# A nanobody at the tryptophan loop of a PhnB-like protein

A tryptophan in a short loop is the landmark of this site on a PhnB-like domain-containing protein from Cellulosimicrobium. The strands beside it offer both hydrophobic and polar side chains, and the C-terminal tail runs close by.

Target sequence: MTVQLSPYLTFGGNAREAIEFYGAVFGAEPDVDTYASVGPVDDPSQADQVMHSQVDVPGVGAVMASDVPPGMPVSVNPSIALSGGPDESERLHEWFAALSDGGTNAMPIETAPWGDEFGMVTDRFGVVWMVNVAGSAPAS

Starting nanobody (VHH): EVQLVESGGGLVQAGGSLGLSCSASGLDFSMRAMGWYRQAPGKQREFVARITFIGSIVYADTVKGRFTISRDNAKNTVYLQMNSLKPEDTAVYYCSSIDLLGEEYWGQGTLVTVSS

Co-folded model of the target and the binder:
């Protein structure tokens, strides 16, 4: 087993909805453990909240999510970048469109002035995604 | 004022190597592409390489495998390592910057001459 780097996203109660959304975006089944499923809970309102969840995207990596306990502050989640070459363009465009559904502040995925395709969106869960497709050399 | 200043040009024999530098002042490397273009006598300026703020790198087919673009954000400097040089690589090499709004900046260029 090699070293892995995975974004771990935190939420205030909607991590299940988030990880199911990412599962739909990436075409992979999420795995979800609730606080109740892994042991006794002190606060019954936390029982059905997500202790850990993830989506494994073949050939790419994993996105993980959990709900923090009630009353605890939710950390600002990182921006996540998805990048690939021209042979990944169709998949990256499809992922961008799916991430944009219900999102805000979209910069549409379009050819940037330097020639790559680039887009940015805040998804419906407040997570910022950047998507880049490496472009060809400009004509001049 | 934004300035891009190239250095490292010179005369080199075919098969040799040369490293170019581009020092930027008045801008940082966020939300933009930094790049290299070149112009041989009597020809149009042509793209050589770019590196973007998210680490995307593109090379022209004619230099792929021989040239390497890189950057050092702390020094505000972009590099072009040129290996296996050919006479066809003879040109004035220009550093460039272009941001998401399309604002362009160019250096004055540094001459590279590759002798047979």
């Amino acid at each position: 087993m090699t070293v892995q780097l995975s974004p771990y996203l935190t939420f205030g109660g909607n991590a299940r909805e988030a990880i199911e959304f990412y599962g739909a975006v990436f075409g992979a089944e999420p795995d979800v453990d609730t606080y109740a499923s892994v042991g006794p809970v002190d606060d019954p309102s936390q029982a059905d909240q997500v202790m850990h969840s993830q989506v494994d995207v073949p050939g790419v990596g994993a996105v993980m999510a959990s709900d923090v306990p009630p009353g605890m502050p939710v950390s600002v989640n990182p921006s996540i970048a998805l990048s690939g070459g021209p042979d990944e363009s169709e998949r990256l465009h499809e992922w961008f469109a799916a991430l944009s559904d219900g999102g805000t502040n979209a910069m549409p995925i379009e050819t940037a002035p330097w020639g790559d395709e680039f887009g940015m969106v805040t998804d419906r869960f407040g997570v910022v995604w950047m998507v880049n497709v490496a472009g060809s050399a400009p004509a001049s | 004022e934004v300035q891009l200043v190239e250095s490292g040009g010179g005369l080199v024999q075919a098969g040799g190597s040369l490293g170019l530098s581009c020092s930027a002042s008045g801008l940082d490397f966020s939300m933009r592409a930094m790049g290299w273009y070149r112009q041989a006598p009597g020809k149009q300026r042509e793209f050589v390489a770019r590196i973007t703020f998210i680490g995307s790198i593109v090379y022209a087919d004619t230099v792929k495998g021989r040239f390497t673009i890189s950057r050092d954000n702390a020094k505000n400097t972009v590099y072009l390592q040129m290996n296996s040089l050919k006479p066809e690589d003879t040109a004035v090499y220009y550093c460039s910057s272009i941001d998401l709004l399309g604002e362009e900046y160019w250096g004055q260029g540094t001459l590279v001459t590759v002798s047979s």

All structures and outcomes here come from computational prediction of the interface, not from measurement. Numbering is sequential along each chain and follows no antibody scheme.

At the start, binder residues Ala33, Arg50, Thr52, Phe53, Ile98 and Leu100 surround the target's Trp114, while framework residues Tyr37 and Phe47 meet the tail. Each candidate is made from, and compared with, the best design so far, called the baseline.

## CDR2 and CDR3 around Trp114

The first candidate combines Arg50Lys, Ser56Gly and Leu100Phe, and predicted binding is greatly reduced. In the baseline, binder Arg50 lies against target Trp114 and Gly115, hydrogen-bonds to the Trp114 backbone and forms a salt bridge with Asp116. Binder Ser56 bonds to Asp116 and Asn132, and Leu100 touches Met107, Trp114 and Phe118. The candidate cannot be placed reliably, so weakened polar contacts are only a possible cause.

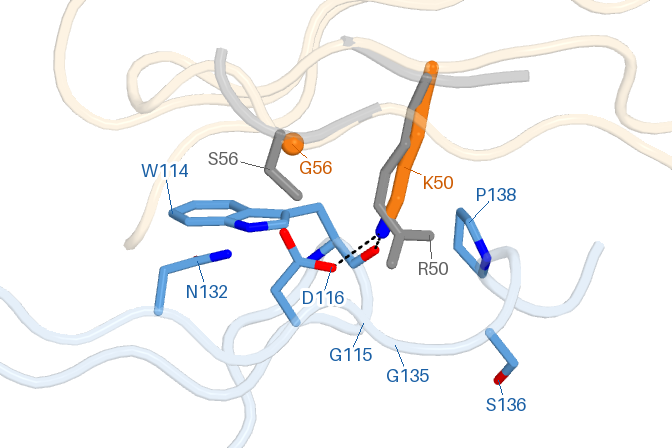
Arg50Lys and Ser56Gly, with old side chains gray, new ones orange and target residues, including Trp114, Asp116 and Asn132, blue. These views use one predicted model apiece and draw its polar contacts as dashes; the text follows the consensus of the predictions, so the two can differ.

Ser56Thr, Asp99Ala and Leu100Phe together are predicted to be damaging. Threonine keeps the hydroxyl that faces target Asp116 and Asn132 but adds a methyl group. In CDR3, alanine removes a charge that only grazes target Pro113 and Trp114, and phenylalanine enlarges a hydrophobic side chain. With no dependable structure, the effects cannot be separated.

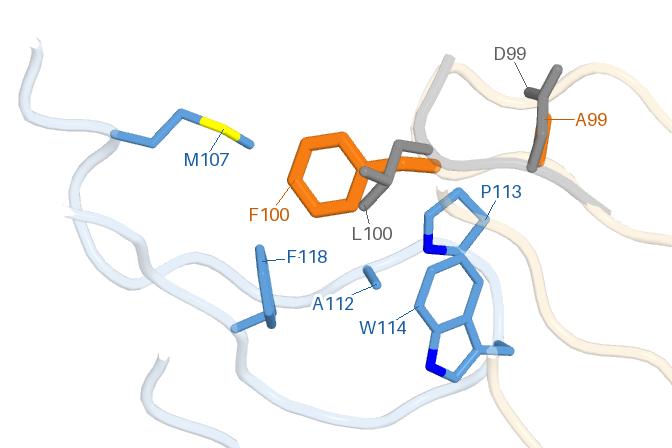
Leu100Phe and Asp99Ala near target Met107, Pro113, Trp114 and Phe118.

With Thr52Asn and Asp99Asn, predicted binding is improved. Binder Thr52 simply rests on Trp114, whereas Asn52 keeps that contact and hydrogen-bonds to target Asp116 and Asn132. Its amide reaches farther than a threonine hydroxyl, which plausibly explains the gain, although removing the charge at the still peripheral position 99 may contribute. Elsewhere, binder Tyr37 leaves Ser140, Ile54 leaves Phe118, and Ser56 loses its bond to Asp116. Both mutations enter the baseline.

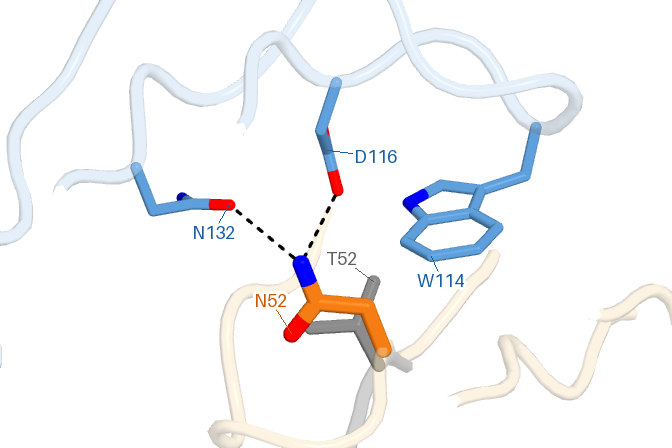
Thr52Asn beside target Trp114, Asp116 and Asn132.

Pairing Arg50Leu with Phe53Met is predicted to be severely damaging. Leucine can reproduce neither the arginine's salt bridge to target Asp116 nor its bond to the Trp114 backbone. Methionine puts a flexible chain where a flat ring meets target Trp114 and Phe118. Either loss could matter, but the new contacts are uncertain.

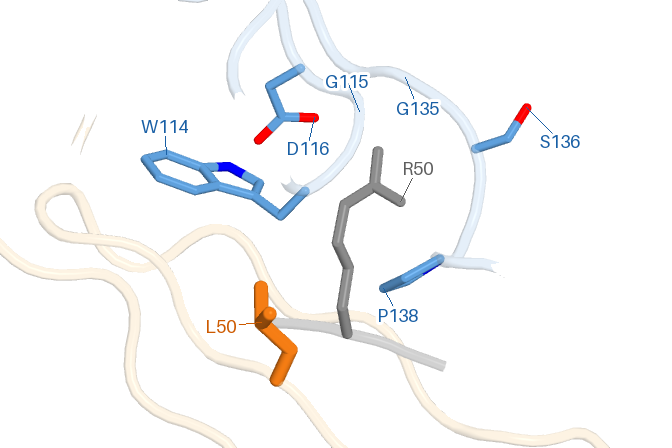
Arg50Leu near target Trp114, Gly115 and Asp116.

## The hydrophobic patch and the borders of the site

Predicted binding falls sharply with Phe53Val, Val58Gln and Leu100Val. In the current baseline, binder Phe53 covers Trp114 and Phe118, Leu100 meets Met107 and Trp114, and Val58 sits against Ala137 in the target's tail. No reliable complex emerges. The smaller valines may leave Trp114 poorly covered, while glutamine brings a polar group to a nonpolar contact.

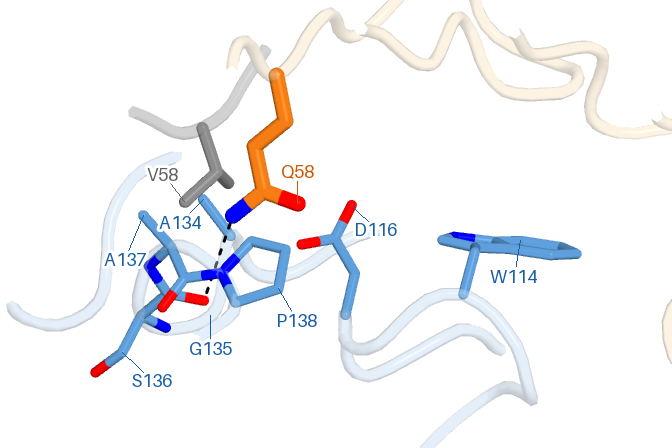
Val58Gln beside the target's tail from Ala134 to Pro138.

Arg50Gln, Asn52Ser and Gly102Ile are predicted to be strongly damaging as a set. Binder Arg50 and Asn52 both engage target Asp116, and their replacements lack the charge of one and the reach of the other. Isoleucine also adds bulk where glycine skims target Pro113. These are chemical inferences, since the candidate's position on the target is unresolved.

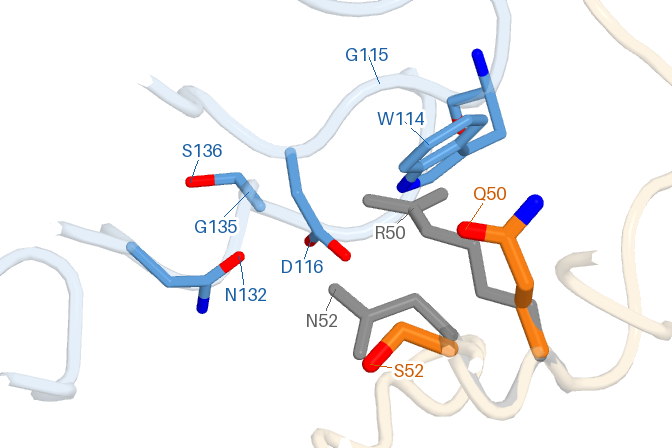
Arg50Gln and Asn52Ser laid onto the baseline's pose, near target Trp114, Asp116 and Asn132.

The combination of Met31Glu, Ile54Leu and Leu100Phe is predicted to be advantageous. Binder Ile54 rests only on Asn132, while the differently branched Leu54 also reaches Phe118 and Met130. Phe100 keeps the Trp114 contact and exchanges Met107 for Ala112 and Phe118. Position 31 stays at the fringe of Trp114.

Fuller coverage of the hydrophobic patch around target Phe118 is a likely explanation. However, Leu100Phe also appears in two earlier candidates that fare worse, so it does not guarantee a gain. All three mutations are carried forward.

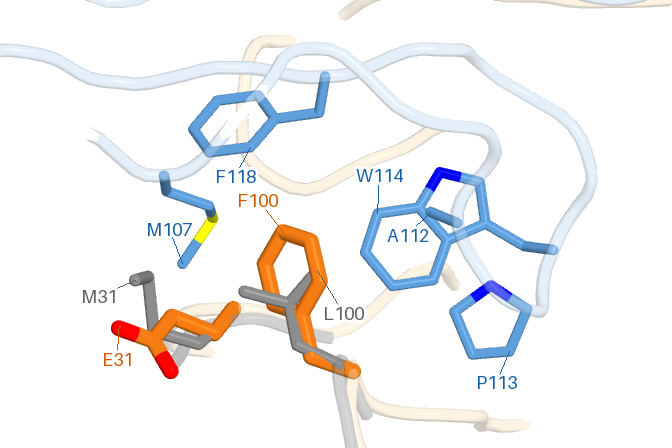
Leu100Phe and Met31Glu with target Met107, Ala112, Trp114 and Phe118.

Val58Asn, Asn99Trp and Phe100Leu greatly reduce predicted binding. They make the binder's contact with Ala137 polar, add a large ring at the edge of Pro113 and Trp114, and remove the ring that meets Ala112, Trp114 and Phe118. The resulting geometry is uncertain. Leucine serves at position 100 in earlier baselines, so that reversion may not explain the whole loss.

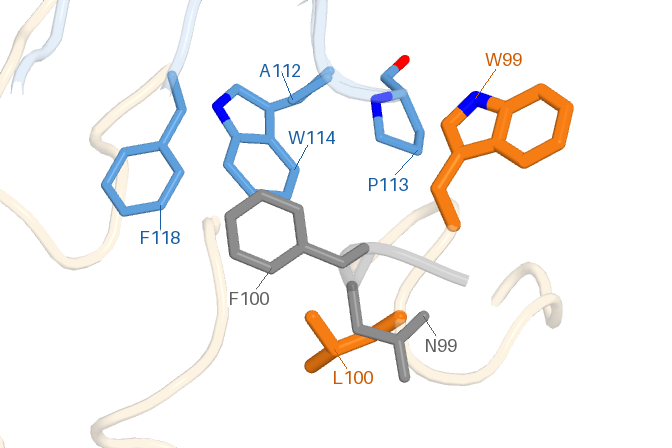
Phe100Leu and Asn99Trp superimposed on the baseline's pose, with target Ala112, Pro113, Trp114 and Phe118.

## The strands beside the loop, and the tail

For Asn52Ser with Phe53Leu, predicted binding is much reduced. Both new side chains still touch Trp114, but Ser52 lacks the asparagine's hydrogen bonds to target Asp116 and Asn132, and Leu53 no longer reaches Phe118. Binder Arg50 also loses contact with Gly115. This suggests that touching the tryptophan is not enough, and that CDR2 needs to engage the neighbouring strands too.

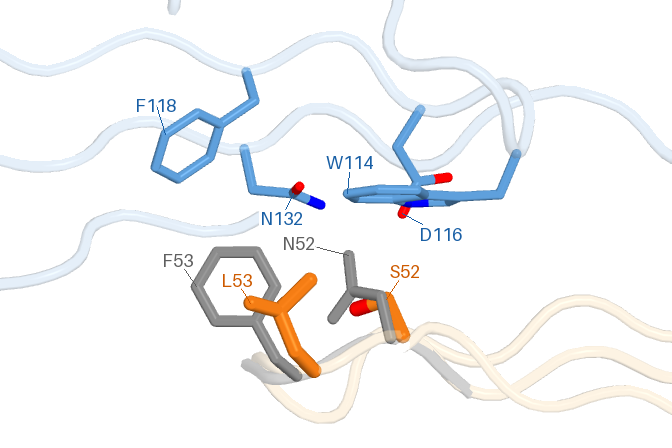
Asn52Ser and Phe53Leu with target Trp114, Asp116, Phe118 and Asn132.

A candidate carrying Arg50Ser, Val58Ala and Gly102Val shows a large drop in predicted binding. Serine is short and uncharged, a poor substitute for arginine at target Trp114 and Asp116. Alanine offers less surface to Ala137, and valine adds a branched side chain near Pro113. No trustworthy model shows which change matters most.

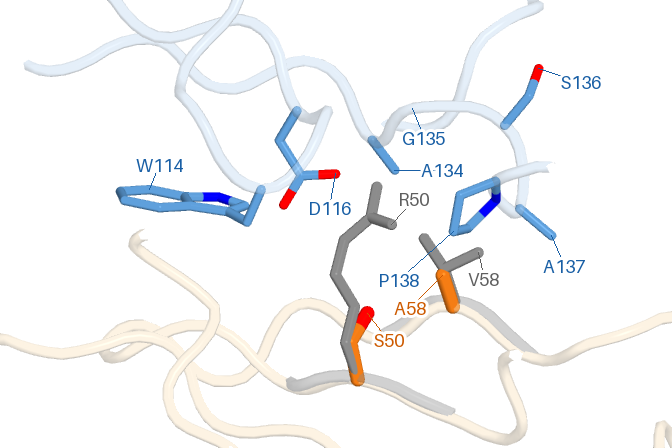
Arg50Ser and Val58Ala placed on the baseline's pose, near target Trp114, Asp116 and Ala137.

Ala33Leu, Tyr59Arg and Phe100Leu are predicted to be highly damaging. Binder Ala33 already lies against Trp114, so leucine could crowd that ring just as it loses its aromatic neighbour at position 100. Arginine introduces a charge where Tyr59 only brushes target Ala137. Crowding remains a hypothesis, because this complex is not confidently modelled.

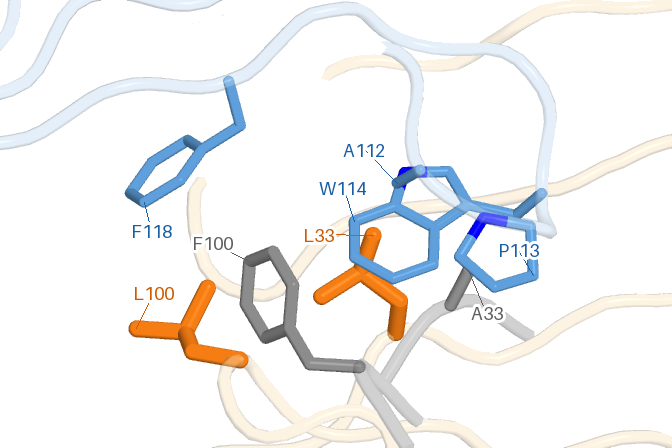
Phe100Leu and Ala33Leu around target Trp114, with Ala112, Pro113 and Phe118.

Ser56Asp and Tyr59Glu reduce predicted binding. Asp56 retains the serine's hydrogen bond to target Asn132 and adds one to Ser83, and binder Val58 gains contact with Gly135. Glu59 loses the tyrosine's marginal touch on Ala137. These contacts do not explain the decline. One possibility is that added negative charge near target Asp116 costs more than the new bond returns.

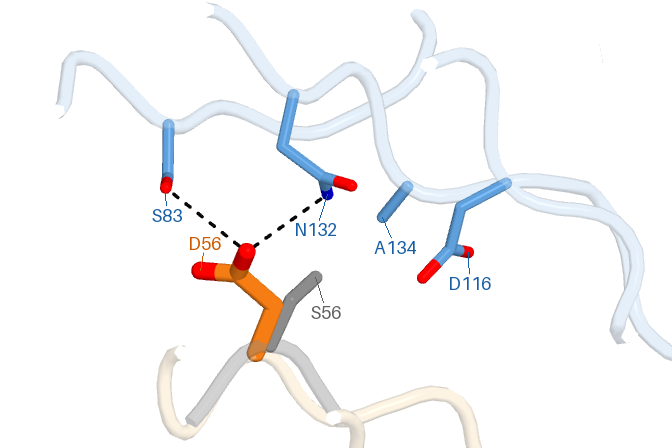
Ser56Asp among target Ser83, Asp116, Asn132 and Ala134.

When Arg50Asp, Ser56Val and Asn99Ile are combined, predicted binding is heavily reduced. Aspartate replaces the positive partner of target Asp116 with a like charge, valine has no hydroxyl to offer Asn132, and isoleucine alters a peripheral position by Pro113. Repulsion and lost hydrogen bonds are reasonable suspects, though there is no reliable structure to check.

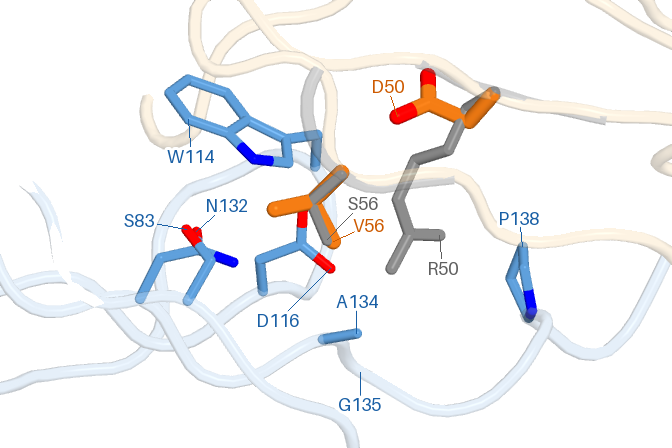
Arg50Asp and Ser56Val overlaid on the baseline's pose, with target Trp114, Asp116 and Asn132.

## The loop from Pro113 to Gly115

Glu31Asp and Arg50Lys are predicted to be very damaging, although each preserves its charge. Position 31 remains in marginal contact with Trp114. Lys50 keeps the salt bridge to target Asp116 and the bond to the Trp114 backbone, but loses the arginine's packing against Trp114 and Gly115. The flat guanidinium group therefore seems to matter for its shape as well as its charge, though an effect of Asp31 cannot be excluded.

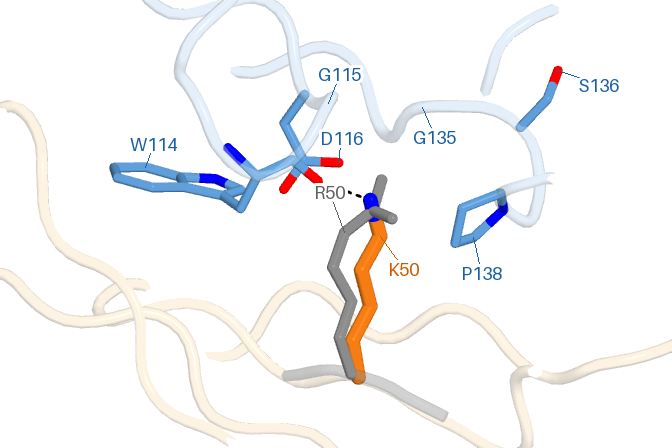
Arg50Lys beside target Trp114, Gly115 and Asp116.

Predicted binding is steeply reduced by Glu31Pro and Phe53Tyr. Binder Glu31 hardly meets Trp114, but proline could reshape the CDR1 backbone. Tyrosine adds a hydroxyl to the ring that lies against target Trp114 and Phe118, where it may lack room or a bonding partner. The candidate's placement is too uncertain to distinguish these ideas.

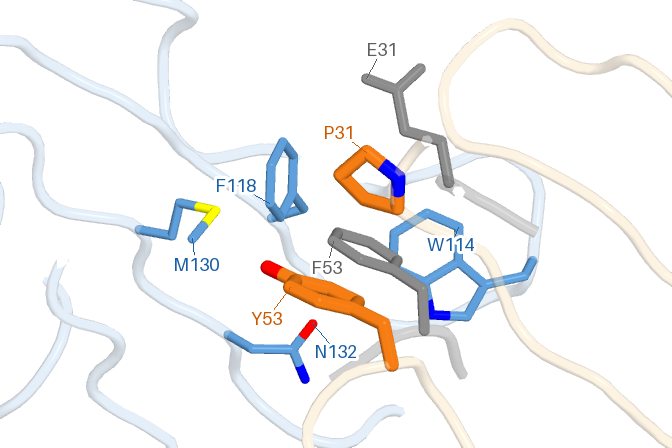
Phe53Tyr and Glu31Pro with target Trp114, Phe118, Met130 and Asn132.

Asp28Ile, Leu101Glu and Gly102Ala together are predicted to be advantageous. Where binder Gly102 only skims target Pro113, alanine settles against it, a methyl group being a natural partner for the nonpolar proline ring. Positions 28 and 101 make no consistent target contact before or after. Ala102 thus offers the most direct explanation, although indirect effects of the others remain possible. All three mutations are kept.

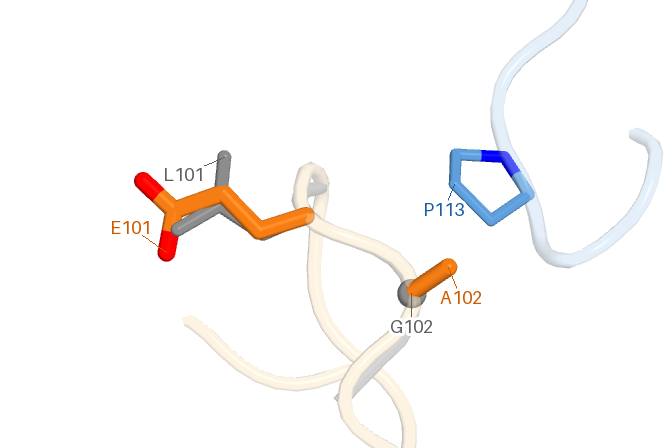
Gly102Ala and Leu101Glu with target Pro113.

## The whole interface

The best design carries Asp28Ile, Met31Glu, Thr52Asn, Ile54Leu, Asp99Asn, Leu100Phe, Leu101Glu and Gly102Ala. Its predicted binding is greatly improved over the start, and its interface is modelled with confidence.

Final sequence: EVQLVESGGGLVQAGGSLGLSCSASGLIFSERAMGWYRQAPGKQREFVARINFLGSIVYADTVKGRFTISRDNAKNTVYLQMNSLKPEDTAVYYCSSINFEAEEYWGQGTLVTVSS

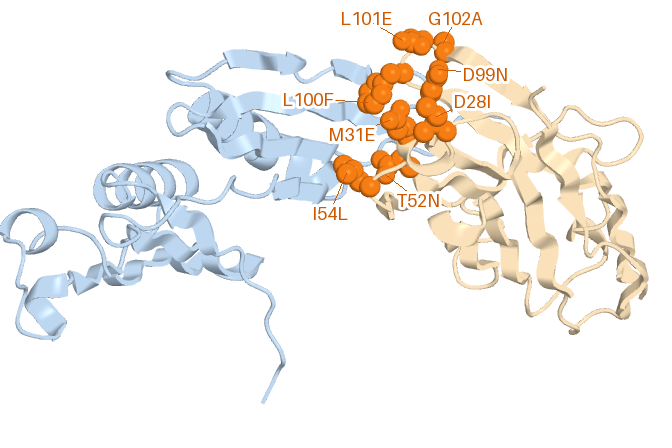
The final complex, with the target pale blue, the binder pale orange and side chains that differ from the start as orange spheres.

The predictions favor a binder that encloses Trp114 and also holds the strands beside it. Binder Ala33, Phe53, Ile98 and Phe100 supply the nonpolar enclosure, with Phe100 reaching target Met107, Ala112 and Phe118 as well in the final model. Leucine at 54 adds cover over Phe118. On the polar side, the preference is for arginine at 50, which combines loop packing with a salt bridge to Asp116, asparagine at 52 to link Asp116 and Asn132, and serine at 56 to bond with Asn132. At the borders, nonpolar side chains suit the target: Ala102 against Pro113, and Phe47 and Val58 against the tail.

The predictions disfavor every candidate that replaces Arg50, even with lysine, or Phe53, even with tyrosine. They also argue against shortening positions 52 or 100, enlarging 33, changing Ser56 or Val58, and making 56 and 59 acidic together. Because every candidate carries several mutations, these preferences are inferred from combinations, and the best supported are those at 50, 52 and 53, where modelled contacts change along with the outcome.